# Side-chain substitutions in a nanobody against a cupin barrel protein

The target is a Cupin 2 conserved barrel domain-containing protein from Sphingomonadaceae, and the binder is a nanobody (VHH), numbered sequentially along its chain. Every structure here, and every gain, loss or lack of change, is a computed estimate rather than a measurement.

Target sequence: MIQDKKFHIFRADNMAKLAEADIMTMVPPTKGIEEMMACVDAGLPDGTASQVIFSGFGLSLVRVWFKKHFPLPLHSHDADCVYYIIAGGVKLGTEELGPGDGFFIPAGVPYTYRPGAQGVELIEVRNSARFDYRERSTAAFWKKALKTVQENHSDWVQPAAR

Starting design: QVQLVESGGGLVQAGDSLRLSCAASGRTFSISIMGWFRQAPGKERERVASIPLNSDYTDYADSVKGRFTISRDNAKRTLYLQMNTLKPEDTAVYYCAAMTNLWKMYWGQGTQVTVSS

A model of the two together, with the target as the first chain:
């Protein structure tokens, strides 16, 4: 997180991984942990990557990749979120969204989306430098997700363009 | 960014007890769930027990329920596994694991537990 409020340049080759950064606090589920862990064991983390573009001064920007059909659980954040699609696409409810499209999710509102057959690359913008990830899904979601992880994992571990 | 170091393994006889410890260091503030896994020779790694760091909800594999207890000391950043009434089939390398953001897993080096009949 940037501490000194001055002119700042950020470069694509120097961005921290969100998984290793301290700007997101993951609030763990109290139910369905066994089912979630089965998905992790099957390779769920290989289906996603994220980089911190910028964090500071009431703002954060995160660049996210989800591989094809990644089973994103229902969740919420404690900050307002704007999403902008760079490549690939998602299904959000009945809407198909592609490059140049986006959506807004208010703080505290549970949401999910389904990355498509080409996966998705998107930018997440929040009106806070730090934010939470609060999982809201169920054991039933994770049981179904296990099949999806098993079916796609070999494709997820192929070398990505980026 | 999270380092995990197990200790407390060894050779014991059936019916004995053993307590494993896992010291966590590095960016431990990002850990959401910790757990113990084990792997016997020629077998797949299996989950033994897990505990979220924000609740007392603990979860156990059926094979160890009633015999093993997972616990944590947040001040010492240490996870424990109390293993009572050990059986030869509990023989395995025991691994400490931690999950951080985006389901990222960190693993310790493992500690050998051998239970002789």
């Amino acid at each position: 997180m940037i501490q000194d409020k001055k002119f700042h340049i950020f470069r694509a080759d120097n961005m921290a991984k969100l998984a290793e950064a301290d700007i997101m606090t993951m609030v763990p589920p109290t139910k369905g942990i066994e089912e979630m862990m089965a998905c992790v064991d099957a390779g769920l983390p290989d289906g996603t990557a994220s980089q911190v573009i910028f964090s500071g001064f009431g703002l954060s920007l995160v660049r996210v990749w989800f591989k094809k059909h990644f089973p994103l659980p229902l969740h919420s954040h404690d900050a307002d979120c704007v999403y902008y699609i760079i490549a690939g696409g998602v299904k959000l409810g009945t809407e198909e969204l592609g490059p140049g499209d986006g959506f807004f999710i208010p703080a505290g509102v549970p949401y999910t989306y389904r990355p498509g057959a080409q996966g998705v690359e998107l930018i997440e913008v929040r009106n806070s430098a730090r934010f939470d990830y609060r999982e809201r899904s169920t054991a039933a979601f994770w049981k179904k997700a296990l099949k999806t992880v098993q079916e796609n994992h070999s494709d997820w571990v192929q070398p990505a363009a980026r | 960014q999270v380092q995990l170091v197990e200790s407390g393994g060894g050779l014991v006889q059936a019916g004995d007890s053993l307590r494993l410890s896992c010291a966590a260091s590095g960016r431990t503030f990002s850990i959401s769930i910790m757990g113990w896994f084990r792997q016997a020779p020629g077998k797949e790694r299996e989950r033994v027990a897990s505990i979220p760091l924000n609740s007392d909800y603990t979860d156990y594999a059926d094979s160890v329920k009633g015999r093993f207890t997972i616990s944590r000391d947040n001040a010492k950043r240490t996870l424990y596994l109390q293993m009572n009434t050990l059986k030869p089939e509990d023989t395995a390398v025991y691994y400490c694991a931690a999950m951080t953001n985006l389901w990222k897993m960190y693993w310790g080096q493992g500690t050998q537990v051998t239970v002789s009949s």

The starting design lays CDR1 and CDR2 against the target's P28–T30 loop and neighboring I33. In CDR3, N101 hydrogen-bonds to the backbone of target M24, and W103 sits among target M26, M36, V40, L44, F70, P73 and W142. Framework R47 forms a salt bridge with target E34. Each round alters the current lead, initially this design, and substitutions always refer to the nanobody.

## CDR1 and CDR2 around target P28

Round 1 combines S32→Y, P52→E and N54→S, giving a poorer predicted binder. Y32 keeps the serine's contacts with target M26 and P28, but E52 loses target I33 and S54 loses target P28. A charged glutamate may suit this nonpolar patch badly, although its effect is not isolated.

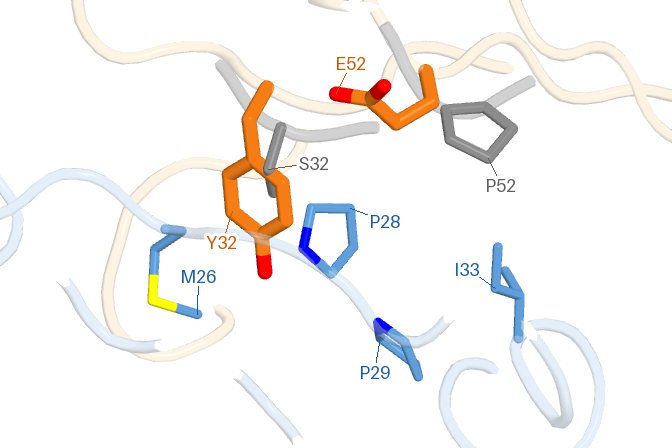
S32→Y and P52→E near target M26, P28, P29 and I33, with old side chains in gray, new ones in orange and target residues in blue. The close-ups each come from a single predicted structure, whose polar contacts are dashed; the text goes by what most predictions agree on, which may be fewer bonds.

In round 2, S32→P and S55→T leave the modelled interaction about the same. P32 keeps target M26 but loses P28, and T55 has no steady partner. New hydrogen bonds from N101 to the backbone of target L18 and A21 may offset the lost packing. The starting design remains the current lead.

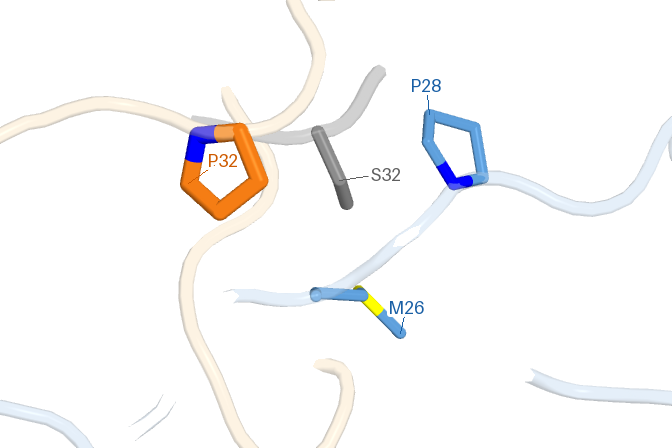
S32→P beside target M26 and P28.

## CDR3 and the flanking loops

Round 3 introduces S32→T and N101→T, with no clear change in predicted binding. T32 preserves the serine's contacts. T101 stays against target A19 but gives up the hydrogen bond to target M24, which L102 now touches. That bond therefore appears dispensable in this setting.

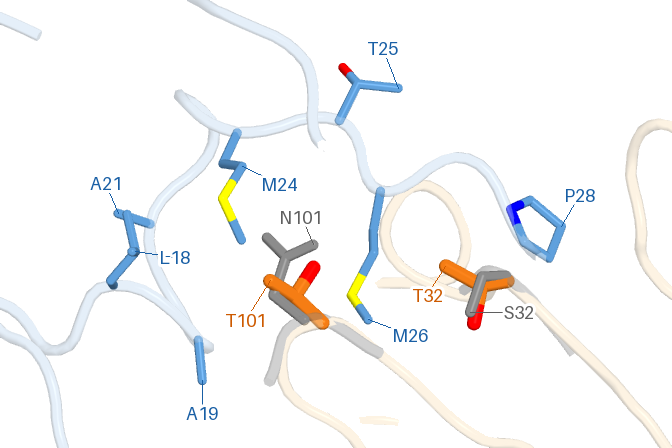
N101→T and S32→T with target L18, A19, A21, M24, M26 and P28.

Round 4 tests W103→I alone, and the modelled interaction gets much weaker. Isoleucine retains only target M26 and V40 from the tryptophan's contacts, and the nanobody adopts a different pose. The broad indole ring probably fills a hydrophobic pocket that a short, branched side chain cannot span.

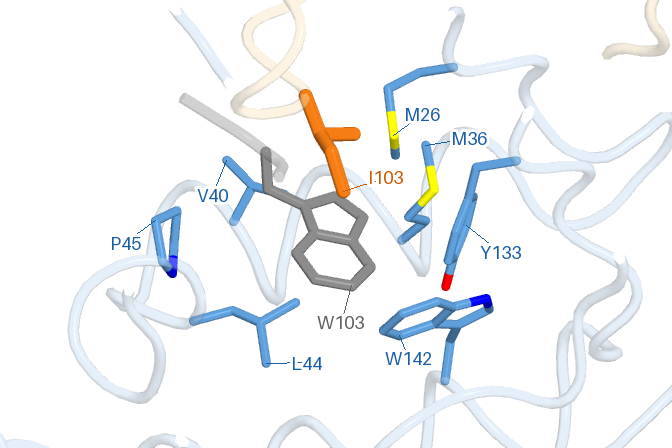
W103→I among target M26, M36, V40, L44, Y133 and W142.

The F29→W and S50→R substitutions of round 5 are expected to make little difference. W29 extends from target D22 to E20 and A21, while R50 reaches target I33, E34 and M37. However, framework F37 and R47 both lose target M37, so the larger side chains seem to redistribute contact without improving the fit.

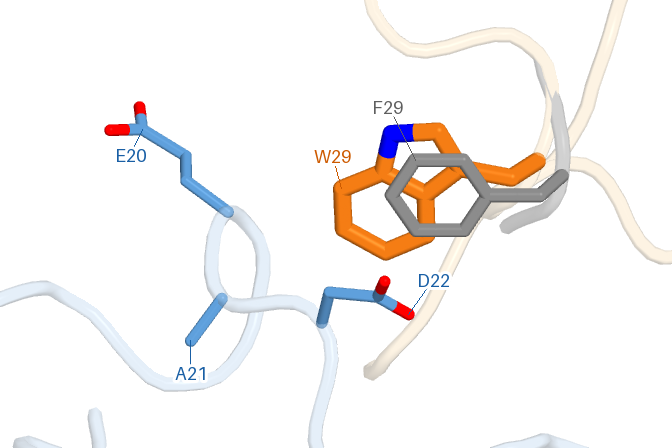
F29→W beside target E20, A21 and D22.

Round 6 brings together P52→E, Y57→G and T100→P, and the result is a far poorer predicted binder. Its placement is too uncertain to assign contacts. P52 and Y57 previously covered target P28, T30 and I33, so adding a charge and removing a ring could disrupt that patch, while proline could distort CDR3.

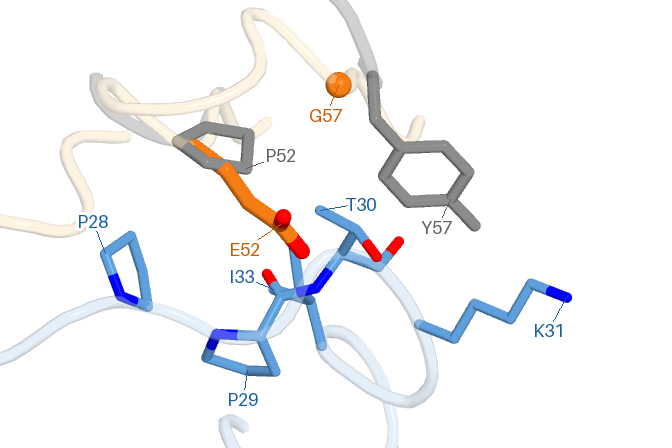
P52→E and Y57→G, overlaid on the earlier design's pose, with target P28, P29, T30, K31 and I33.

N54→F and N101→Y, paired in round 7, are expected to hurt greatly. No reliable binding arrangement emerges. The asparagines lay against target P28 and against target A19 and M24, respectively, and aromatic rings may be too bulky at either site.

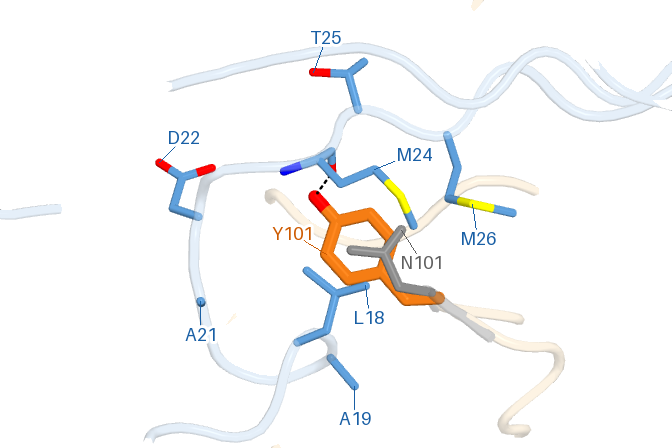
N101→Y near target L18, A19, A21, D22, M24 and M26.

With D59→E, N101→G and W103→Y in round 8, the modelled interaction gets weaker. E59 shifts from target E34 to I33, and G101 loses the hydrogen bond to target M24. Y103 gains hydrogen bonds to target Y133 and E135 but loses F70 and P73. The new polar contacts apparently fail to make up for the combined losses.

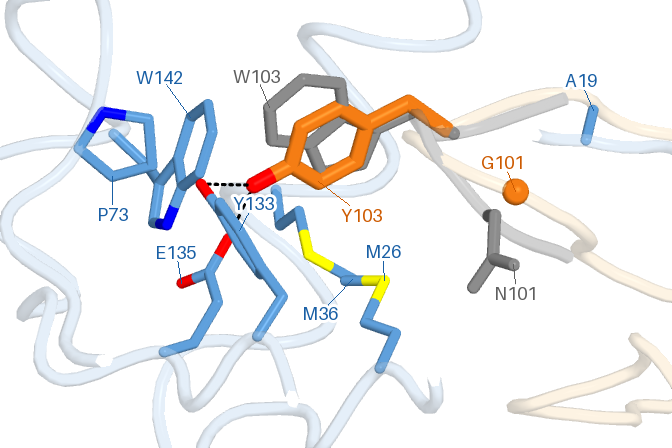
W103→Y and N101→G with target A19, M26, M36, P73, Y133, E135 and W142.

## The surface around target I33

Round 9 pairs P52→I with D59→N and yields a better predicted binder, which becomes the current lead. I52 keeps target P28 and I33 and adds T30. D59 sat close to the like charge of target E34, whereas neutral N59 only grazes it. Fuller nonpolar packing and relief of repulsion are both plausible causes.

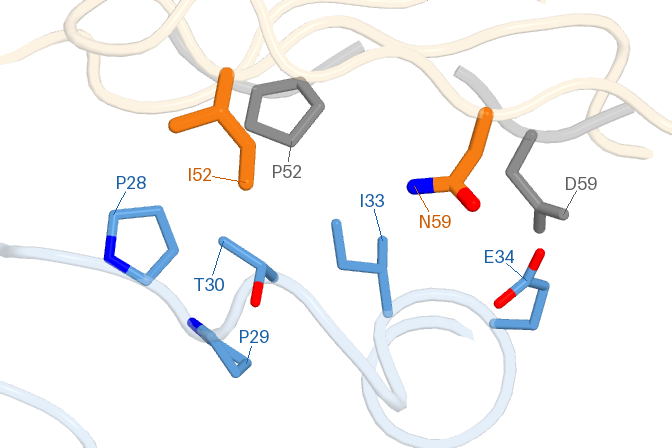
P52→I and D59→N with target P28, P29, T30, I33 and E34.

In round 10, T100→D has essentially no effect on predicted binding and is not retained. Both side chains make only marginal contact with target A19 and M26, which may explain why a charge is tolerated here.

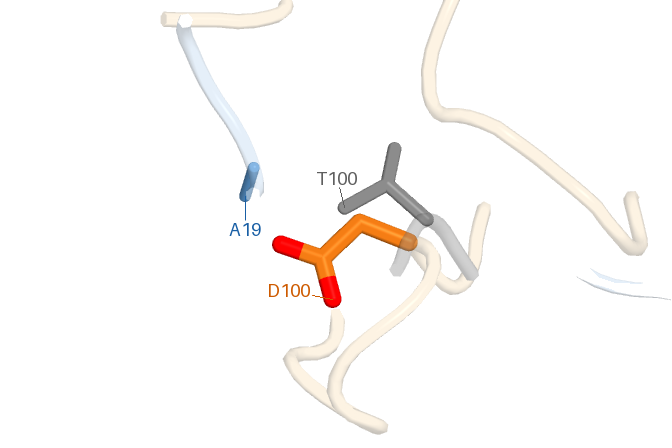
T100→D near target A19.

The nanobody's own I33→L, in round 11, is expected to help and is carried forward. Isoleucine rested on target P28, while leucine only brushes target P28, I33 and M36, so direct contact does not explain the gain. M99 newly reaches target M26 and P28, suggesting that the different branching lets this neighbor settle closer.

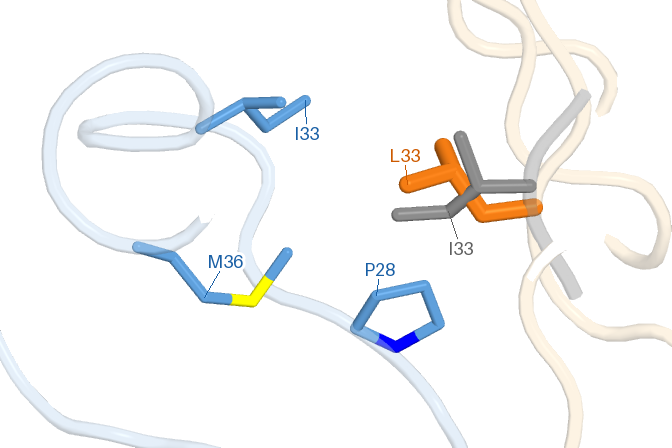
Nanobody I33→L with target P28, I33 and M36.

## CDR3 between target L18 and the hydrophobic pocket

Round 12 makes S55→N, D56→G and L102→Q, and the modelled interaction holds roughly level. N55 grazes target T30, and position 56 remains without a steady partner. Where L102 made only fleeting contacts, Q102 rests against target L18 and hydrogen-bonds to target S50. The current lead nevertheless stays unchanged.

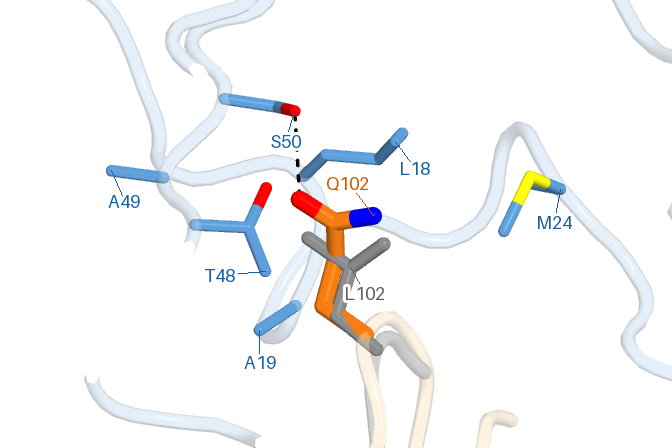
L102→Q with target L18, A19, M24, T48, A49 and S50.

Round 13, with N101→I and W103→L, produces a much poorer predicted binder that cannot be placed on the target with confidence. Isoleucine lacks the amide that bonded to target M24, and leucine is far smaller than the indole it replaces. Given round 4, losing the tryptophan is the likelier cause.

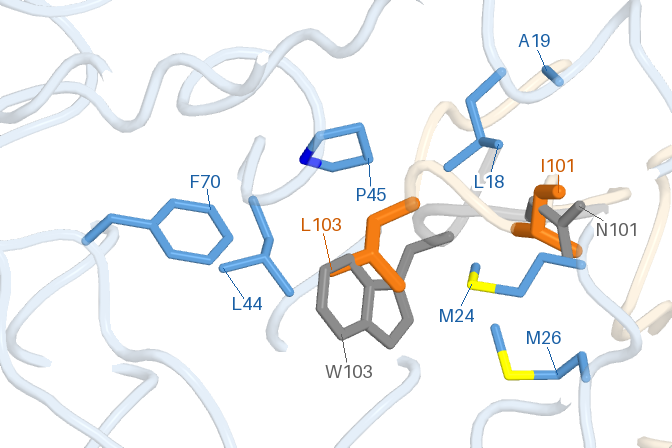
W103→L and N101→I with target L18, A19, M24, M26, L44, P45 and F70.

In round 14, S55→N, T100→D and L102→Q together make the modelled interaction stronger, and this variant becomes the current lead. Q102 again meets target L18, now without the bond to target S50, while N55 and D100 stay peripheral. Elsewhere, S30 gains a hydrogen bond to the backbone of target A19, and N54 reaches target V27. Each substitution appeared earlier in a neutral round, so the gain may reflect a collective adjustment of the loops.

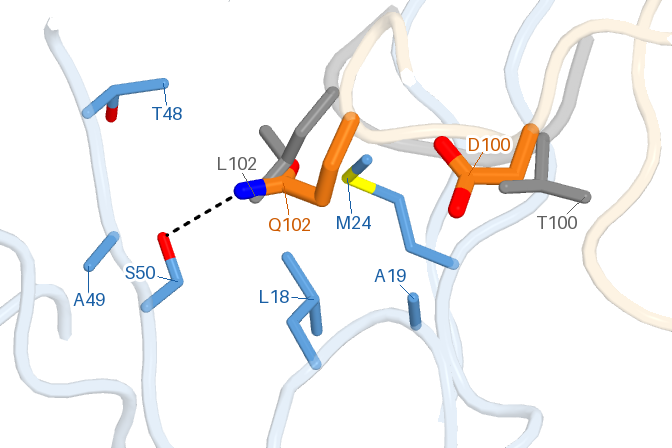
L102→Q and T100→D with target L18, A19, M24, T48, A49 and S50.

## Peripheral contacts and the interface core

R27→G, in round 15, is expected neither to help nor to hurt and is set aside. It removes a salt bridge with target E20, while S30 gains backbone hydrogen bonds with target A19 and D22. The bridge may contribute little, or those bonds may compensate.

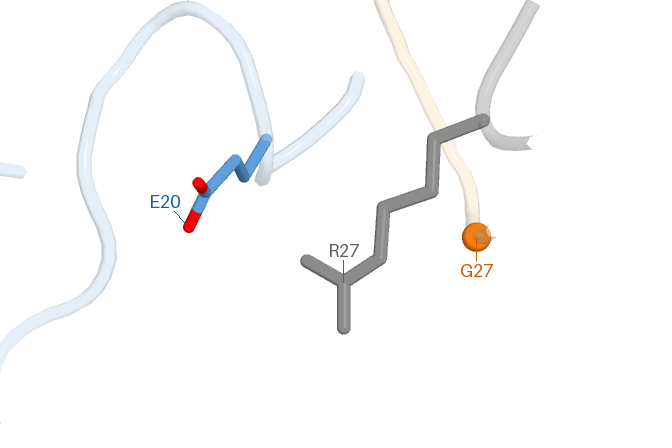
R27→G beside target E20.

Round 16 applies N59→W, W103→F and M105→I, and the modelled interaction weakens sharply. W59 only skims target E34, and I105 keeps the methionine's contacts with target M37 and V40. F103 gains target M36 but loses V40, P45, T48, F70 and P73. Incomplete filling of the pocket is a likely contributor, though the substitutions cannot be separated.

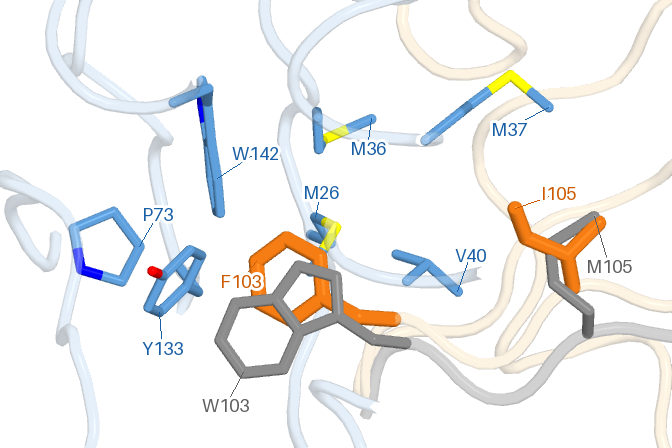
W103→F and M105→I with target M26, M36, M37, V40, P73, Y133 and W142.

The S30→G, I52→T and Q102→G combination of round 17 is expected to hurt considerably. G30 loses the hydrogen bond to target A19, T52 keeps target P28 but loses T30, and G102 no longer reaches target L18. R27 also loses its salt bridge. Shortening side chains at these separate sites probably loosens the interface as a whole.

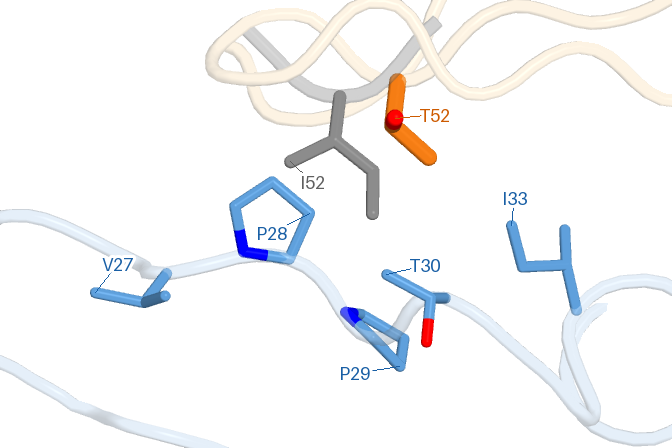
I52→T with target V27, P28, P29, T30 and I33.

Round 18 introduces R27→K, S50→M and Y57→F, giving a predicted binder on a par with the current lead. K27 preserves the salt bridge with target E20, and F57 still covers target T30, suggesting that the tyrosine hydroxyl is unnecessary. M50 adds contact with target I33 and M37, but M99 loses target P28. None of these substitutions is kept.

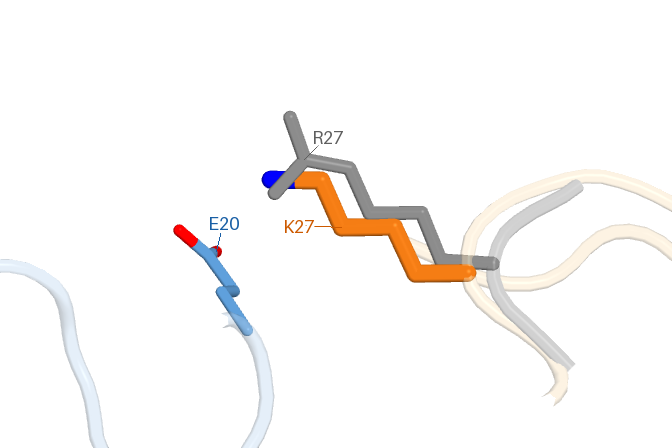
R27→K beside target E20.

## The resulting interface

The best design is that of round 14, carrying I33→L, P52→I, S55→N, D59→N, T100→D and L102→Q. It is a far better predicted binder than the starting design, and its interface is modelled with confidence.

Final design: QVQLVESGGGLVQAGDSLRLSCAASGRTFSISLMGWFRQAPGKERERVASIILNNDYTNYADSVKGRFTISRDNAKRTLYLQMNTLKPEDTAVYYCAAMDNQWKMYWGQGTQVTVSS

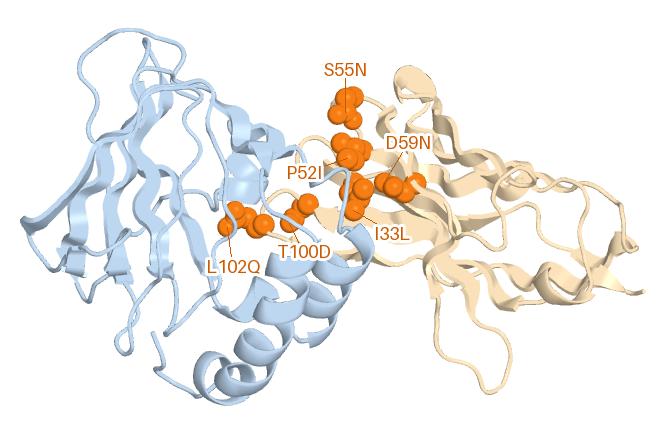
The final complex, with the target in pale blue, the nanobody in pale orange and side chains that differ from the start as orange spheres.

The predictions favor, above all, tryptophan at nanobody position 103, filling the pocket lined by target M26, V40, L44, P45, F70, P73, Y133 and W142. Every variant with a replacement there, aliphatic or aromatic, is a poorer predicted binder, although only isoleucine is tested alone. M99 and M105 extend this hydrophobic contact to target P28, M36 and M37.

Around target P28, T30 and I33, the models favor nonpolar packing from nanobody I52, L33 and an aromatic ring at 57. Near target E34, they favor neutral N59 alongside the R47 salt bridge, while framework R45 pairs with target D41. Along target L18–M24, the preferred side chains are modest and polar: S30, N101 and Q102.

Positions 27, 50, 55 and 100 appear more permissive, and extra contacts or hydrogen bonds do not by themselves improve predicted binding. The predictions argue most clearly against shrinking W103. On evidence from combined substitutions, they also discourage glutamate or threonine at 52, an acidic residue at 59, bulky rings at 54 or 101, and trimming several contacting side chains at once.